# Substitutions in an antibody Fv modelled against ribosomal protein uL6

The target was the bacterial large ribosomal subunit protein uL6: MSRVGKQQIMIPAGVVAEVQPGLVKIKGPKGELQRIIDKRVTVNLTDGVLTCDVKNKENKTERALWGTFASHLKNMVIGVTQGFKKQLEINGVGYKVAMQGTDLKLEVGFSHSVIFKIPTGIKATVEKNQIALEGIDKELLGKTAAELRAVKKPEPYKGKGIKYLDEVVRRKAGKAVKGGS

The starting Fv, with heavy (H:) and light (L:) chains each numbered sequentially, was: VH: QVQLPESGPRLVKPSETLSLTCSVSGESISNSRYYWTWIRQHPGKGLEWIGNIYGSDKTKYSPSLKTRLTISIDTSKNQFYLRLNSATAADTAVYYCARDSLIEVGRVWVRAGFDVWGQGTTVTVSS VL: DIVMTQSPLSLPVTPGEPASISCRSSQSLVFVNGLSLLDWYLQKPGQSPQLLIYLASYRASGVPDRFSGSGSGTYFTLKISRVEAEDVGVYYCMQALLNPPTFGQGTKVEIK

This is the structural model for those sequences.
Amino acid sequence: MSRVGKQQIMIPAGVVAEVQPGLVKIKGPKGELQRIIDKRVTVNLTDGVLTCDVKNKENKTERALWGTFASHLKNMVIGVTQGFKKQLEINGVGYKVAMQGTDLKLEVGFSHSVIFKIPTGIKATVEKNQIALEGIDKELLGKTAAELRAVKKPEPYKGKGIKYLDEVVRRKAGKAVKGGS
Amino acid sequence: QVQLPESGPRLVKPSETLSLTCSVSGESISNSRYYWTWIRQHPGKGLEWIGNIYGSDKTKYSPSLKTRLTISIDTSKNQFYLRLNSATAADTAVYYCARDSLIEVGRVWVRAGFDVWGQGTTVTVSS
Amino acid sequence: DIVMTQSPLSLPVTPGEPASISCRSSQSLVFVNGLSLLDWYLQKPGQSPQLLIYLASYRASGVPDRFSGSGSGTYFTLKISRVEAEDVGVYYCMQALLNPPTFGQGTKVEIK
Repeated sequence: MSRVGKQQIMIPAGVVAEVQPGLVKIKGPKGELQRIIDKRVTVNLTDGVLTCDVKNKENKTERALWGTFASHLKNMVIGVTQGFKKQLEINGVGYKVAMQGTDLKLEVGFSHSVIFKIPTGIKATVEKNQIALEGIDKELLGKTAAELRAVKKPEPYKGKGIKYLDEVVRRKAGKAVKGGS
Repeated sequence: QVQLPESGPRLVKPSETLSLTCSVSGESISNSRYYWTWIRQHPGKGLEWIGNIYGSDKTKYSPSLKTRLTISIDTSKNQFYLRLNSATAADTAVYYCARDSLIEVGRVWVRAGFDVWGQGTTVTVSS
Repeated sequence: DIVMTQSPLSLPVTPGEPASISCRSSQSLVFVNGLSLLDWYLQKPGQSPQLLIYLASYRASGVPDRFSGSGSGTYFTLKISRVEAEDVGVYYCMQALLNPPTFGQGTKVEIK
């Protein structure tokens, strides 16, 4: 029995799902998300349960799309109810982060401050060297967090840079510092 | 139509302070898309970046000049300034002010180069 | 400091022919998404420098399309597809990745 794509997405109280030709909308306490339905995917809402299907489950591409789209629907429901959060931190001597309006101003060793634009639908906050990103769209949040980290990826030698808060950065040993500690 | 005329004394005595003004016209100096920059060119030599200012007071300086250098801004006059203390003959140069533009690439604003330059002013440090 | 080394330092040209200037940095200039923070400037005789190219390959506003930049990382090239008489002057590359920004020593382009 295949588990892929057979996911049933229960619509919780306070969430409204609407399925239109080629479009699904999901509205909850934290906002509303919508997604265009791929022509190869059928989305059904029956008795408060959201499901999706594909025509040819023997087709490798359609099977992958089936699982992927089911995951998108699930994340939309979670996003409009609970939201998503991703935390990063900036490490390094002289490295700083601050809010500039709704955007981030980063001092990360370049000749200029880097102004990182926060997209609509994501909220950024800063406390000391930590950056919190929040939003209802999991894909947008993940992309925004990855792009922020890419501004100054952690270096192997000293661990300087921007990393996910839960990221473990392997460090190479530095140069010999001294003969006697 | 943005213009960045430099002004100030053309002759400075050794040990005195070199002071220059860049007057910005056709644009607000408060525009957050720009850094305001000083660059100099020694006689018969290439270009040397001196420092910049962003916003009201965020500065970066060339490490070789940092201890003698102050760059400041007066938004009400739409001007920014260069002060270089303890001038020596080695500070003789043509001084330029320049605008450093920001553009959006993906999620970041990155510099797009010095797209507007002043005409330059020659400062000679000599007794 | 990042050292920028230009070649050649003197480039006599014939109008109508192509010209090429190289610029090498002492360390990589790669920033986000493979972009390199490398500018090209032209200083015509008696004039202030003017921006030609930024981000290694982006042509500045008003710059003729006979000018093109290429390269990434540590090696960059400015090309003029057909040199014109008004293209004479000193060409500078500049890195803007690390403080302080640094210029190459310049390439003097002049008519033979």

All structures and binding outcomes below were computed predictions, and none was measured in the laboratory.

1. With H:p.Arg107Lys, the binder's predicted hold on the target loosened relative to the starting design, which served as the current lead. This substitution in CDR-H3 kept the positive charge but replaced a flat guanidinium group with an amine offering fewer hydrogen bonds. Neither antibody could be placed reliably on the target, so no particular contact could be blamed.

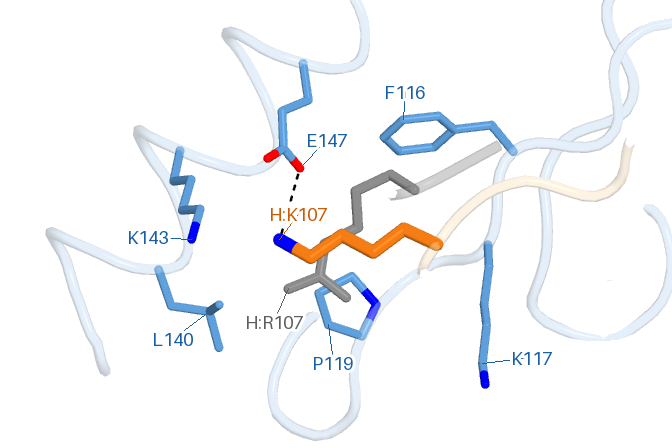
H:p.Arg107Lys is shown with the old side chain in gray, the new one in orange and target residues, including Phe116, Lys117 and Glu147, in blue. Each close-up shows one of several predicted models, with close polar atoms joined by dashes; the description keeps to bonds found in a majority of the models.

2. Once H:p.Tyr35Gln was introduced, the Fv became a weaker binder in the prediction. Glutamine preserved hydrogen-bonding capacity at this CDR-H1 position but gave up the aromatic ring. The binding mode remained uncertain, leaving the decline unexplained.

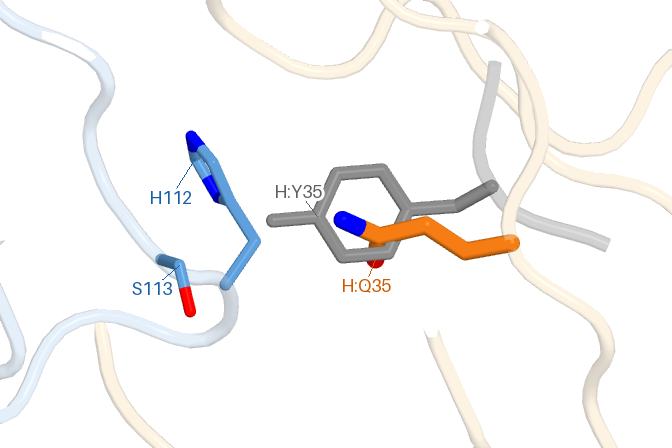
H:p.Tyr35Gln is shown with target His112 and Ser113.

3. Versus the current lead, the H:p.Arg107Gly mutant was predicted to be the weaker binder. Glycine removed the side chain and allowed CDR-H3 more backbone freedom. No dependable pose emerged, but the poorer results with both lysine and glycine suggested that arginine itself was useful here.

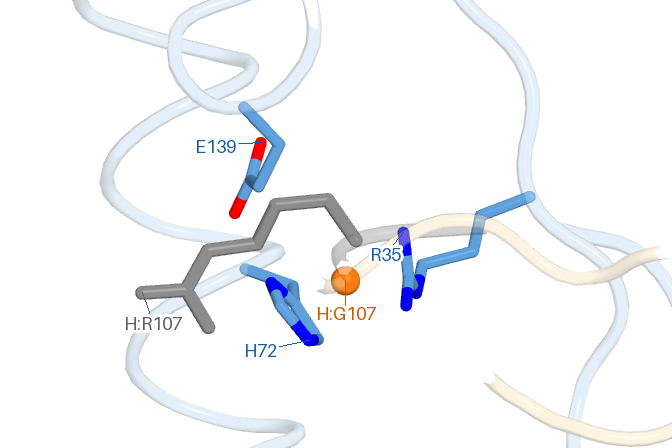
H:p.Arg107Gly is shown with target Arg35, His72 and Glu139, the old binder being laid onto the new pose.

4. When the binder carried H:p.Asn52Leu + H:p.Arg107Gly, its computed affinity fell. Leucine replaced a polar amide in CDR-H2 with a hydrophobic group, and the complex again had no trustworthy arrangement. Since the glycine substitution had been unfavorable alone, little could be concluded about H:Leu52 except that it did not rescue the mutant.

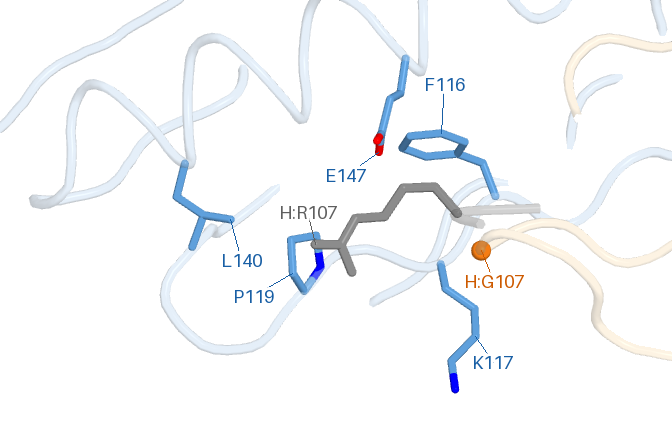
The H:p.Arg107Gly site of the double mutant is shown with target Phe116, Lys117, Pro119, Leu140 and Glu147.

5. For L:p.Leu97Phe, predicted affinity was roughly maintained. One hydrophobic side chain in CDR-L3 gave way to a larger, aromatic one, with the position of the Fv unresolved in both cases. The substitution was not retained.

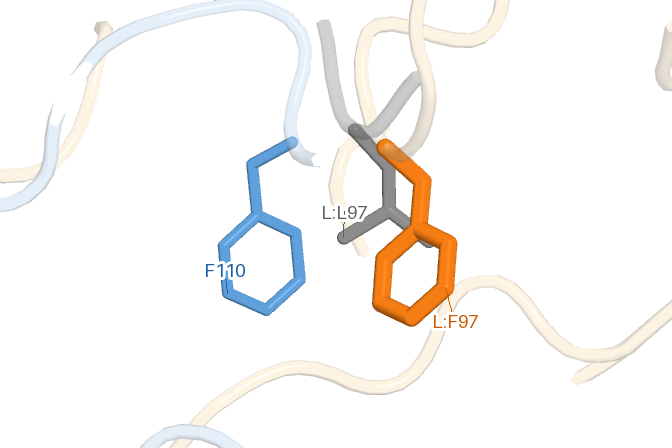
L:p.Leu97Phe is shown with target Phe110.

6. Adding H:p.Tyr35Ile made little difference to modelled binding. Isoleucine fared better than glutamine had, perhaps because it preserved some of tyrosine's hydrophobic character, although there was no credible pose to support that inference. The starting design remained the current lead.

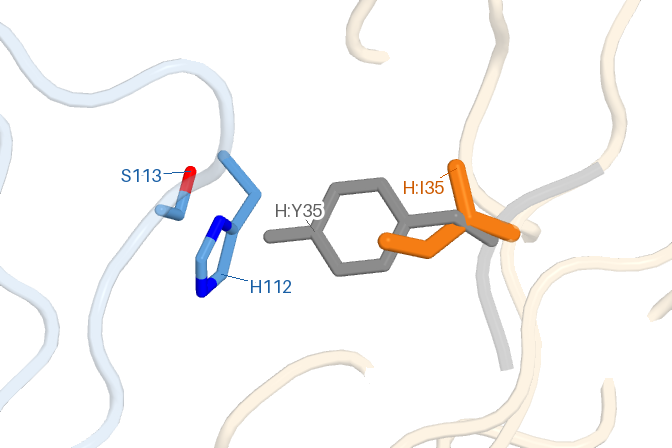
H:p.Tyr35Ile is shown with target His112 and Ser113.

7. With H:p.Asp100His, the predicted grip on the target weakened. A small carboxylate near the base of CDR-H3 became a bulkier, largely neutral ring. With the complex still poorly defined, an effect on the loop could not be distinguished from an effect on a target contact.

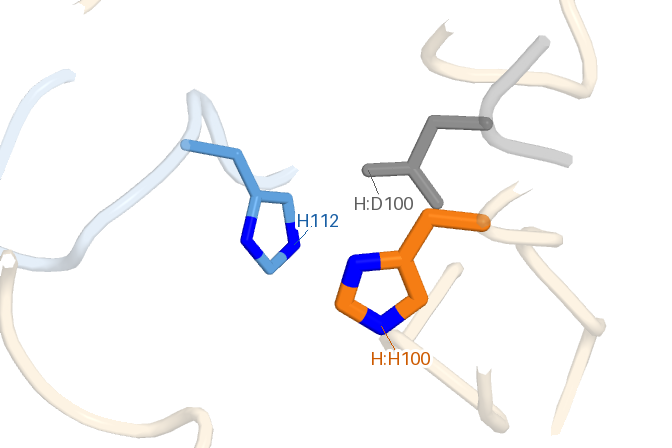
H:p.Asp100His is shown with target His112.

8. Once H:p.Trp109Val was introduced, the Fv became a far tighter binder in the prediction, and a well-defined pose appeared. H:Val109, in CDR-H3, formed a main-chain hydrogen bond with target Ile115 and lay against target Ile115 and Lys117. Ile115 belongs to a strand, and β-branched residues such as valine favor an extended backbone, so the substitution plausibly helped the loop pair with that strand. This mutant became the current lead.

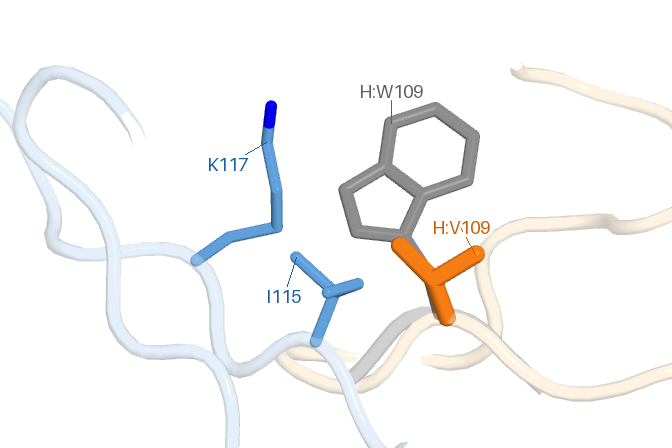
H:p.Trp109Val is shown with target Ile115 and Lys117.

9. Against the current lead, the L:p.Pro101Leu mutant was predicted to be much the stronger binder. The CDR-L3 proline had made no consistent target contact, and leucine only grazed target Ser111, which seemed too little to explain the gain.

Elsewhere, H:Tyr35 acquired a hydrogen bond to the backbone of target Ser113, and H:Arg107 exchanged packing against target Glu147 for packing against target Lys117. H:Lys60 lost its hydrogen bond and packing with target Ser111. Removing proline's backbone constraint may therefore have let the loops settle differently on the target. The substitution was carried forward.

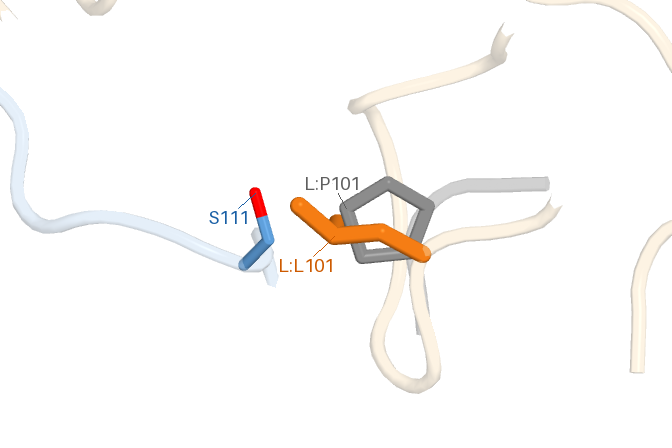
L:p.Pro101Leu is shown with target Ser111.

10. When the binder carried the reversion H:p.Val109Trp, its predicted affinity dropped. Tryptophan kept the main-chain hydrogen bond to target Ile115 and still rested against target Ile115 and Lys117, so the contacts did not explain the difference. Together with mutant 8, the result suggested that a compact, strand-favoring residue suited this position better than a large ring. Valine stayed.

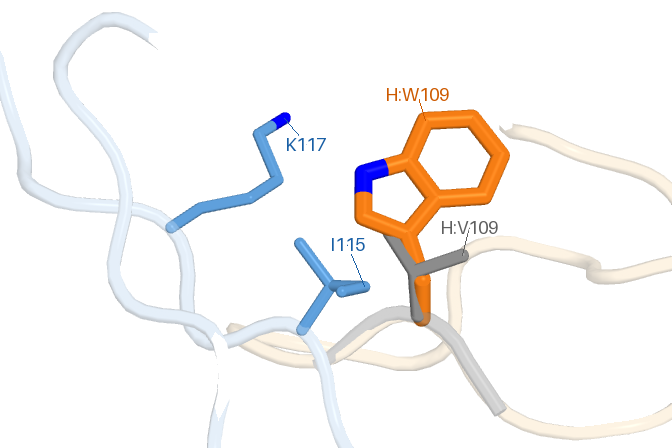
H:p.Val109Trp is shown with target Ile115 and Lys117.

11. For H:p.Tyr35Ile + L:p.Val32Asp, computed affinity worsened. H:Tyr35 had leaned on target His112 and hydrogen-bonded to the backbone of target Ser113, whereas isoleucine, lacking a hydroxyl, merely brushed His112. In CDR-L1, L:Val32 had nestled against target Val151, but aspartate scarcely reached that residue or the neighboring Ala150. A carboxylate is generally a poor partner for such a nonpolar helix surface.

H:Asp100 also lost its hydrogen bond to target His112, and H:Arg107 its packing against target Lys117. New bonds from H:Lys58 to target Glu107 and Ser113, and from the H:Arg111 backbone to target His112, evidently did not compensate. Either substitution could have been responsible, since the neutral result of mutant 6 came from a design without a defined pose.

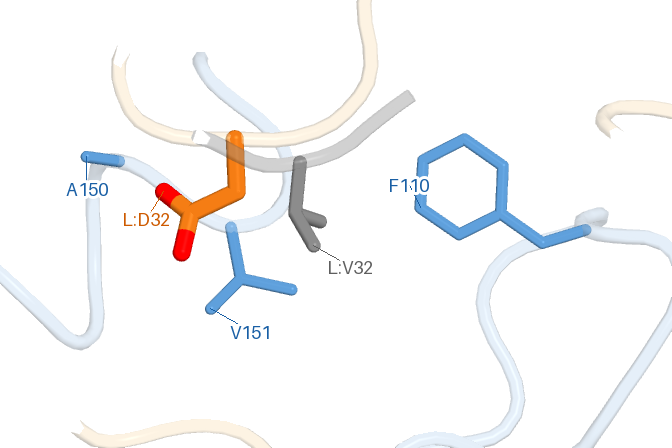
The L:p.Val32Asp site of the double mutant is shown with target Phe110, Ala150 and Val151.

12. Adding H:p.Lys60His left predicted binding essentially unchanged. The CDR-H2 lysine had no persistent target contact in the current lead, and histidine only skimmed target Ser111. H:Lys58 gained a salt bridge with target Glu107, and H:Asp100 gained packing against target His112, without net benefit. Position 60 appeared peripheral, and lysine was kept.

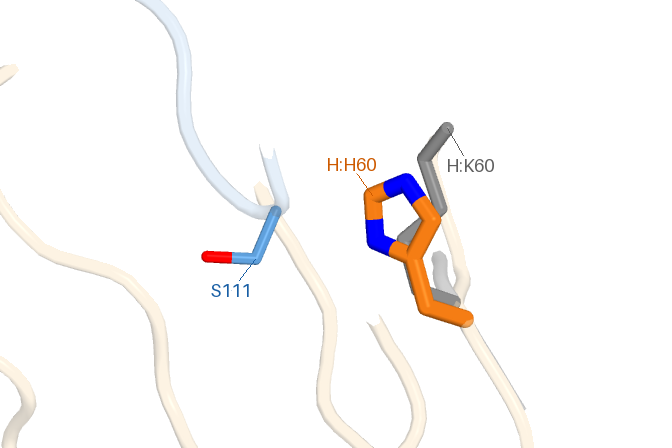
H:p.Lys60His is shown with target Ser111.

13. With H:p.Val110Thr, the modelled hold on the target loosened. The CDR-H3 valine had lightly touched target Val114. Threonine made no lasting contact, and nearby H:Val108 also lost its packing against that target residue. Because threonine has nearly the shape of valine, with a hydroxyl in place of a methyl, the likely cause was added polarity beside a hydrophobic patch of the strand.

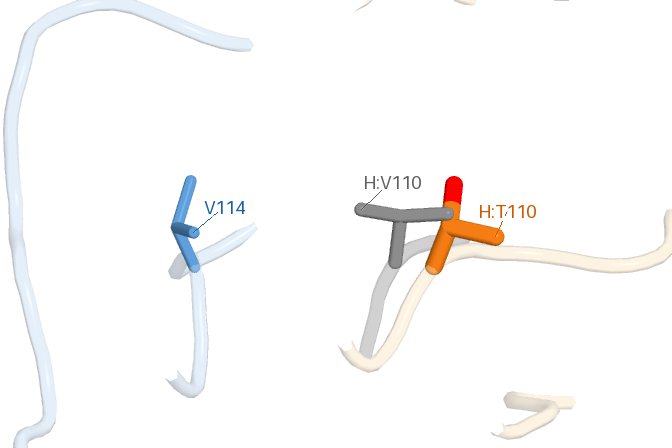
H:p.Val110Thr is shown with target Val114.

14. Once H:p.Leu102Tyr + L:p.Ser36Asn was introduced, the Fv became a tighter binder in the prediction. Neither position, in CDR-H3 and CDR-L1 respectively, engaged the target steadily before or after, so direct contacts offered no explanation. The new side chains may have supported the conformations of their loops, but neither was tested alone. Both were carried into the current lead.

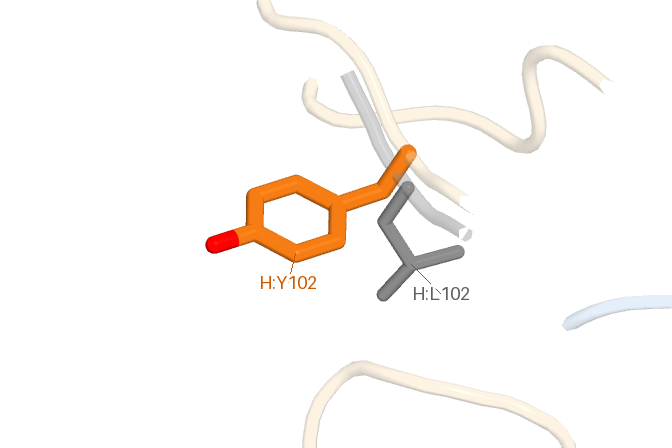
The H:p.Leu102Tyr site is shown, with no target residue close enough to be drawn.

15. Versus the current lead, the H:p.Arg107Lys + H:p.Val109Lys mutant was predicted to be the weaker binder. H:Arg107 had lain against target Phe116 and Pro119 and bonded to the backbone of target Lys117 through both its main chain and its side chain. Of these interactions, lysine kept only the main-chain bond. It instead met target Glu147 in a salt bridge, which also brought it near the like charge of target Lys143.

H:Lys109 preserved the contacts with target Ile115 but lost valine's packing against target Lys117, possibly through charge repulsion. H:Tyr102 gained packing and a hydrogen bond at target Ser113, apparently too little to offset these losses. The effects of the two substitutions could not be separated, although the decline agreed with mutant 1.

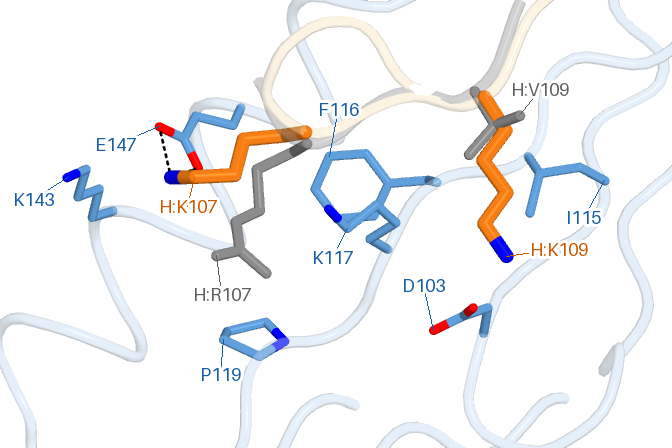
H:p.Arg107Lys + H:p.Val109Lys is shown with target residues including Ile115, Phe116, Lys117, Pro119, Lys143 and Glu147.

16. When the binder carried H:p.Tyr54Glu + L:p.Asn99Asp, its computed affinity held about steady. In CDR-H2, glutamate turned tyrosine's glancing contact with target Lys105 into a salt bridge. In CDR-L3, aspartate kept asparagine's packing against target Ser111 and added a hydrogen bond to it. H:Lys58 paired with target Glu107 and H:Lys60 bonded to the backbone of target Ser111, while L:Ala96 lost its backbone hydrogen bond to that serine. The new polar interactions may have done little more than repay the cost of displacing water. Neither substitution was retained.

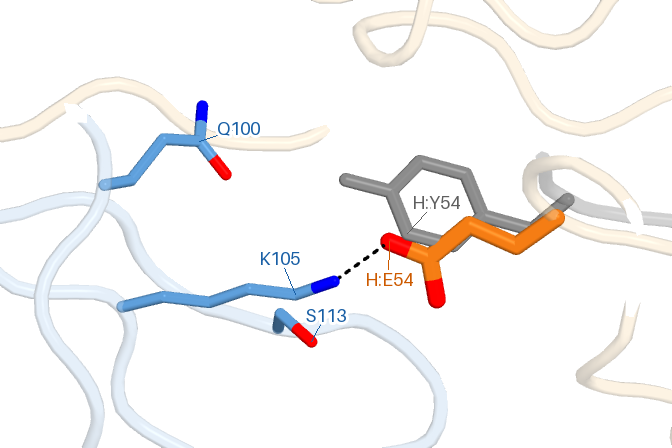
The H:p.Tyr54Glu site of the double mutant is shown with target Gln100, Lys105 and Ser113.

The best design overall was mutant 14, which carried H:p.Leu102Tyr + H:p.Trp109Val + L:p.Ser36Asn + L:p.Pro101Leu. It had a confidently modelled interface and was predicted to bind far better than the starting Fv.

Its sequence was: VH: QVQLPESGPRLVKPSETLSLTCSVSGESISNSRYYWTWIRQHPGKGLEWIGNIYGSDKTKYSPSLKTRLTISIDTSKNQFYLRLNSATAADTAVYYCARDSYIEVGRVVVRAGFDVWGQGTTVTVSS VL: DIVMTQSPLSLPVTPGEPASISCRSSQSLVFVNGLNLLDWYLQKPGQSPQLLIYLASYRASGVPDRFSGSGSGTYFTLKISRVEAEDVGVYYCMQALLNPLTFGQGTKVEIK

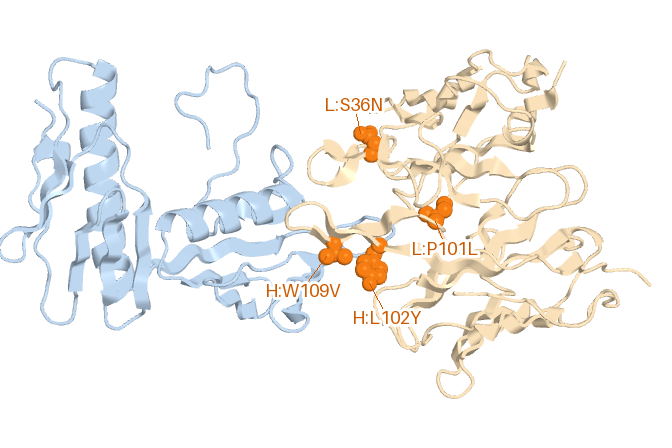
The final complex is shown with the target in pale blue, the binder in pale orange and the side chains that differ from the start as orange spheres.

Taken together, the predictions favored a CDR-H3 that paired with the target backbone at Ile115 and Lys117. This called for compact, β-branched valine at H:109, nonpolar side chains at H:108 and H:110 against target Val114, and arginine at H:107 across target Phe116 and Pro119. H:Glu104, which was never varied, supplied a negative partner for target Lys117.

The preceding target loop took both polar and hydrophobic partners. H:Tyr35, H:Asp100 and H:Arg111 surrounded target His112, with the tyrosine also bonding to target Ser113, while L:Ala96, L:Leu97 and L:Asn99 held target Ser111. The hydrophobic L:Phe31, L:Val32 and L:Leu97 covered target Phe110, with L:Val32 also reaching target Val151. Away from the main contacts, the predictions preferred leucine to proline at L:101 and favored H:Tyr102 and L:Asn36 as a pair.

They argued against tryptophan at H:109, threonine at H:110 and lysine or glycine at H:107. Evidence against lysine at H:109, aspartate at L:32 and replacement of H:Tyr35 or H:Asp100 was less firm, resting on double mutants or uncertain poses. Extra salt bridges to target Lys105, Glu107 or Glu147 appeared only in mutants with no predicted gain, so the predictions favored preserving backbone pairing and nonpolar fit over adding charge pairs.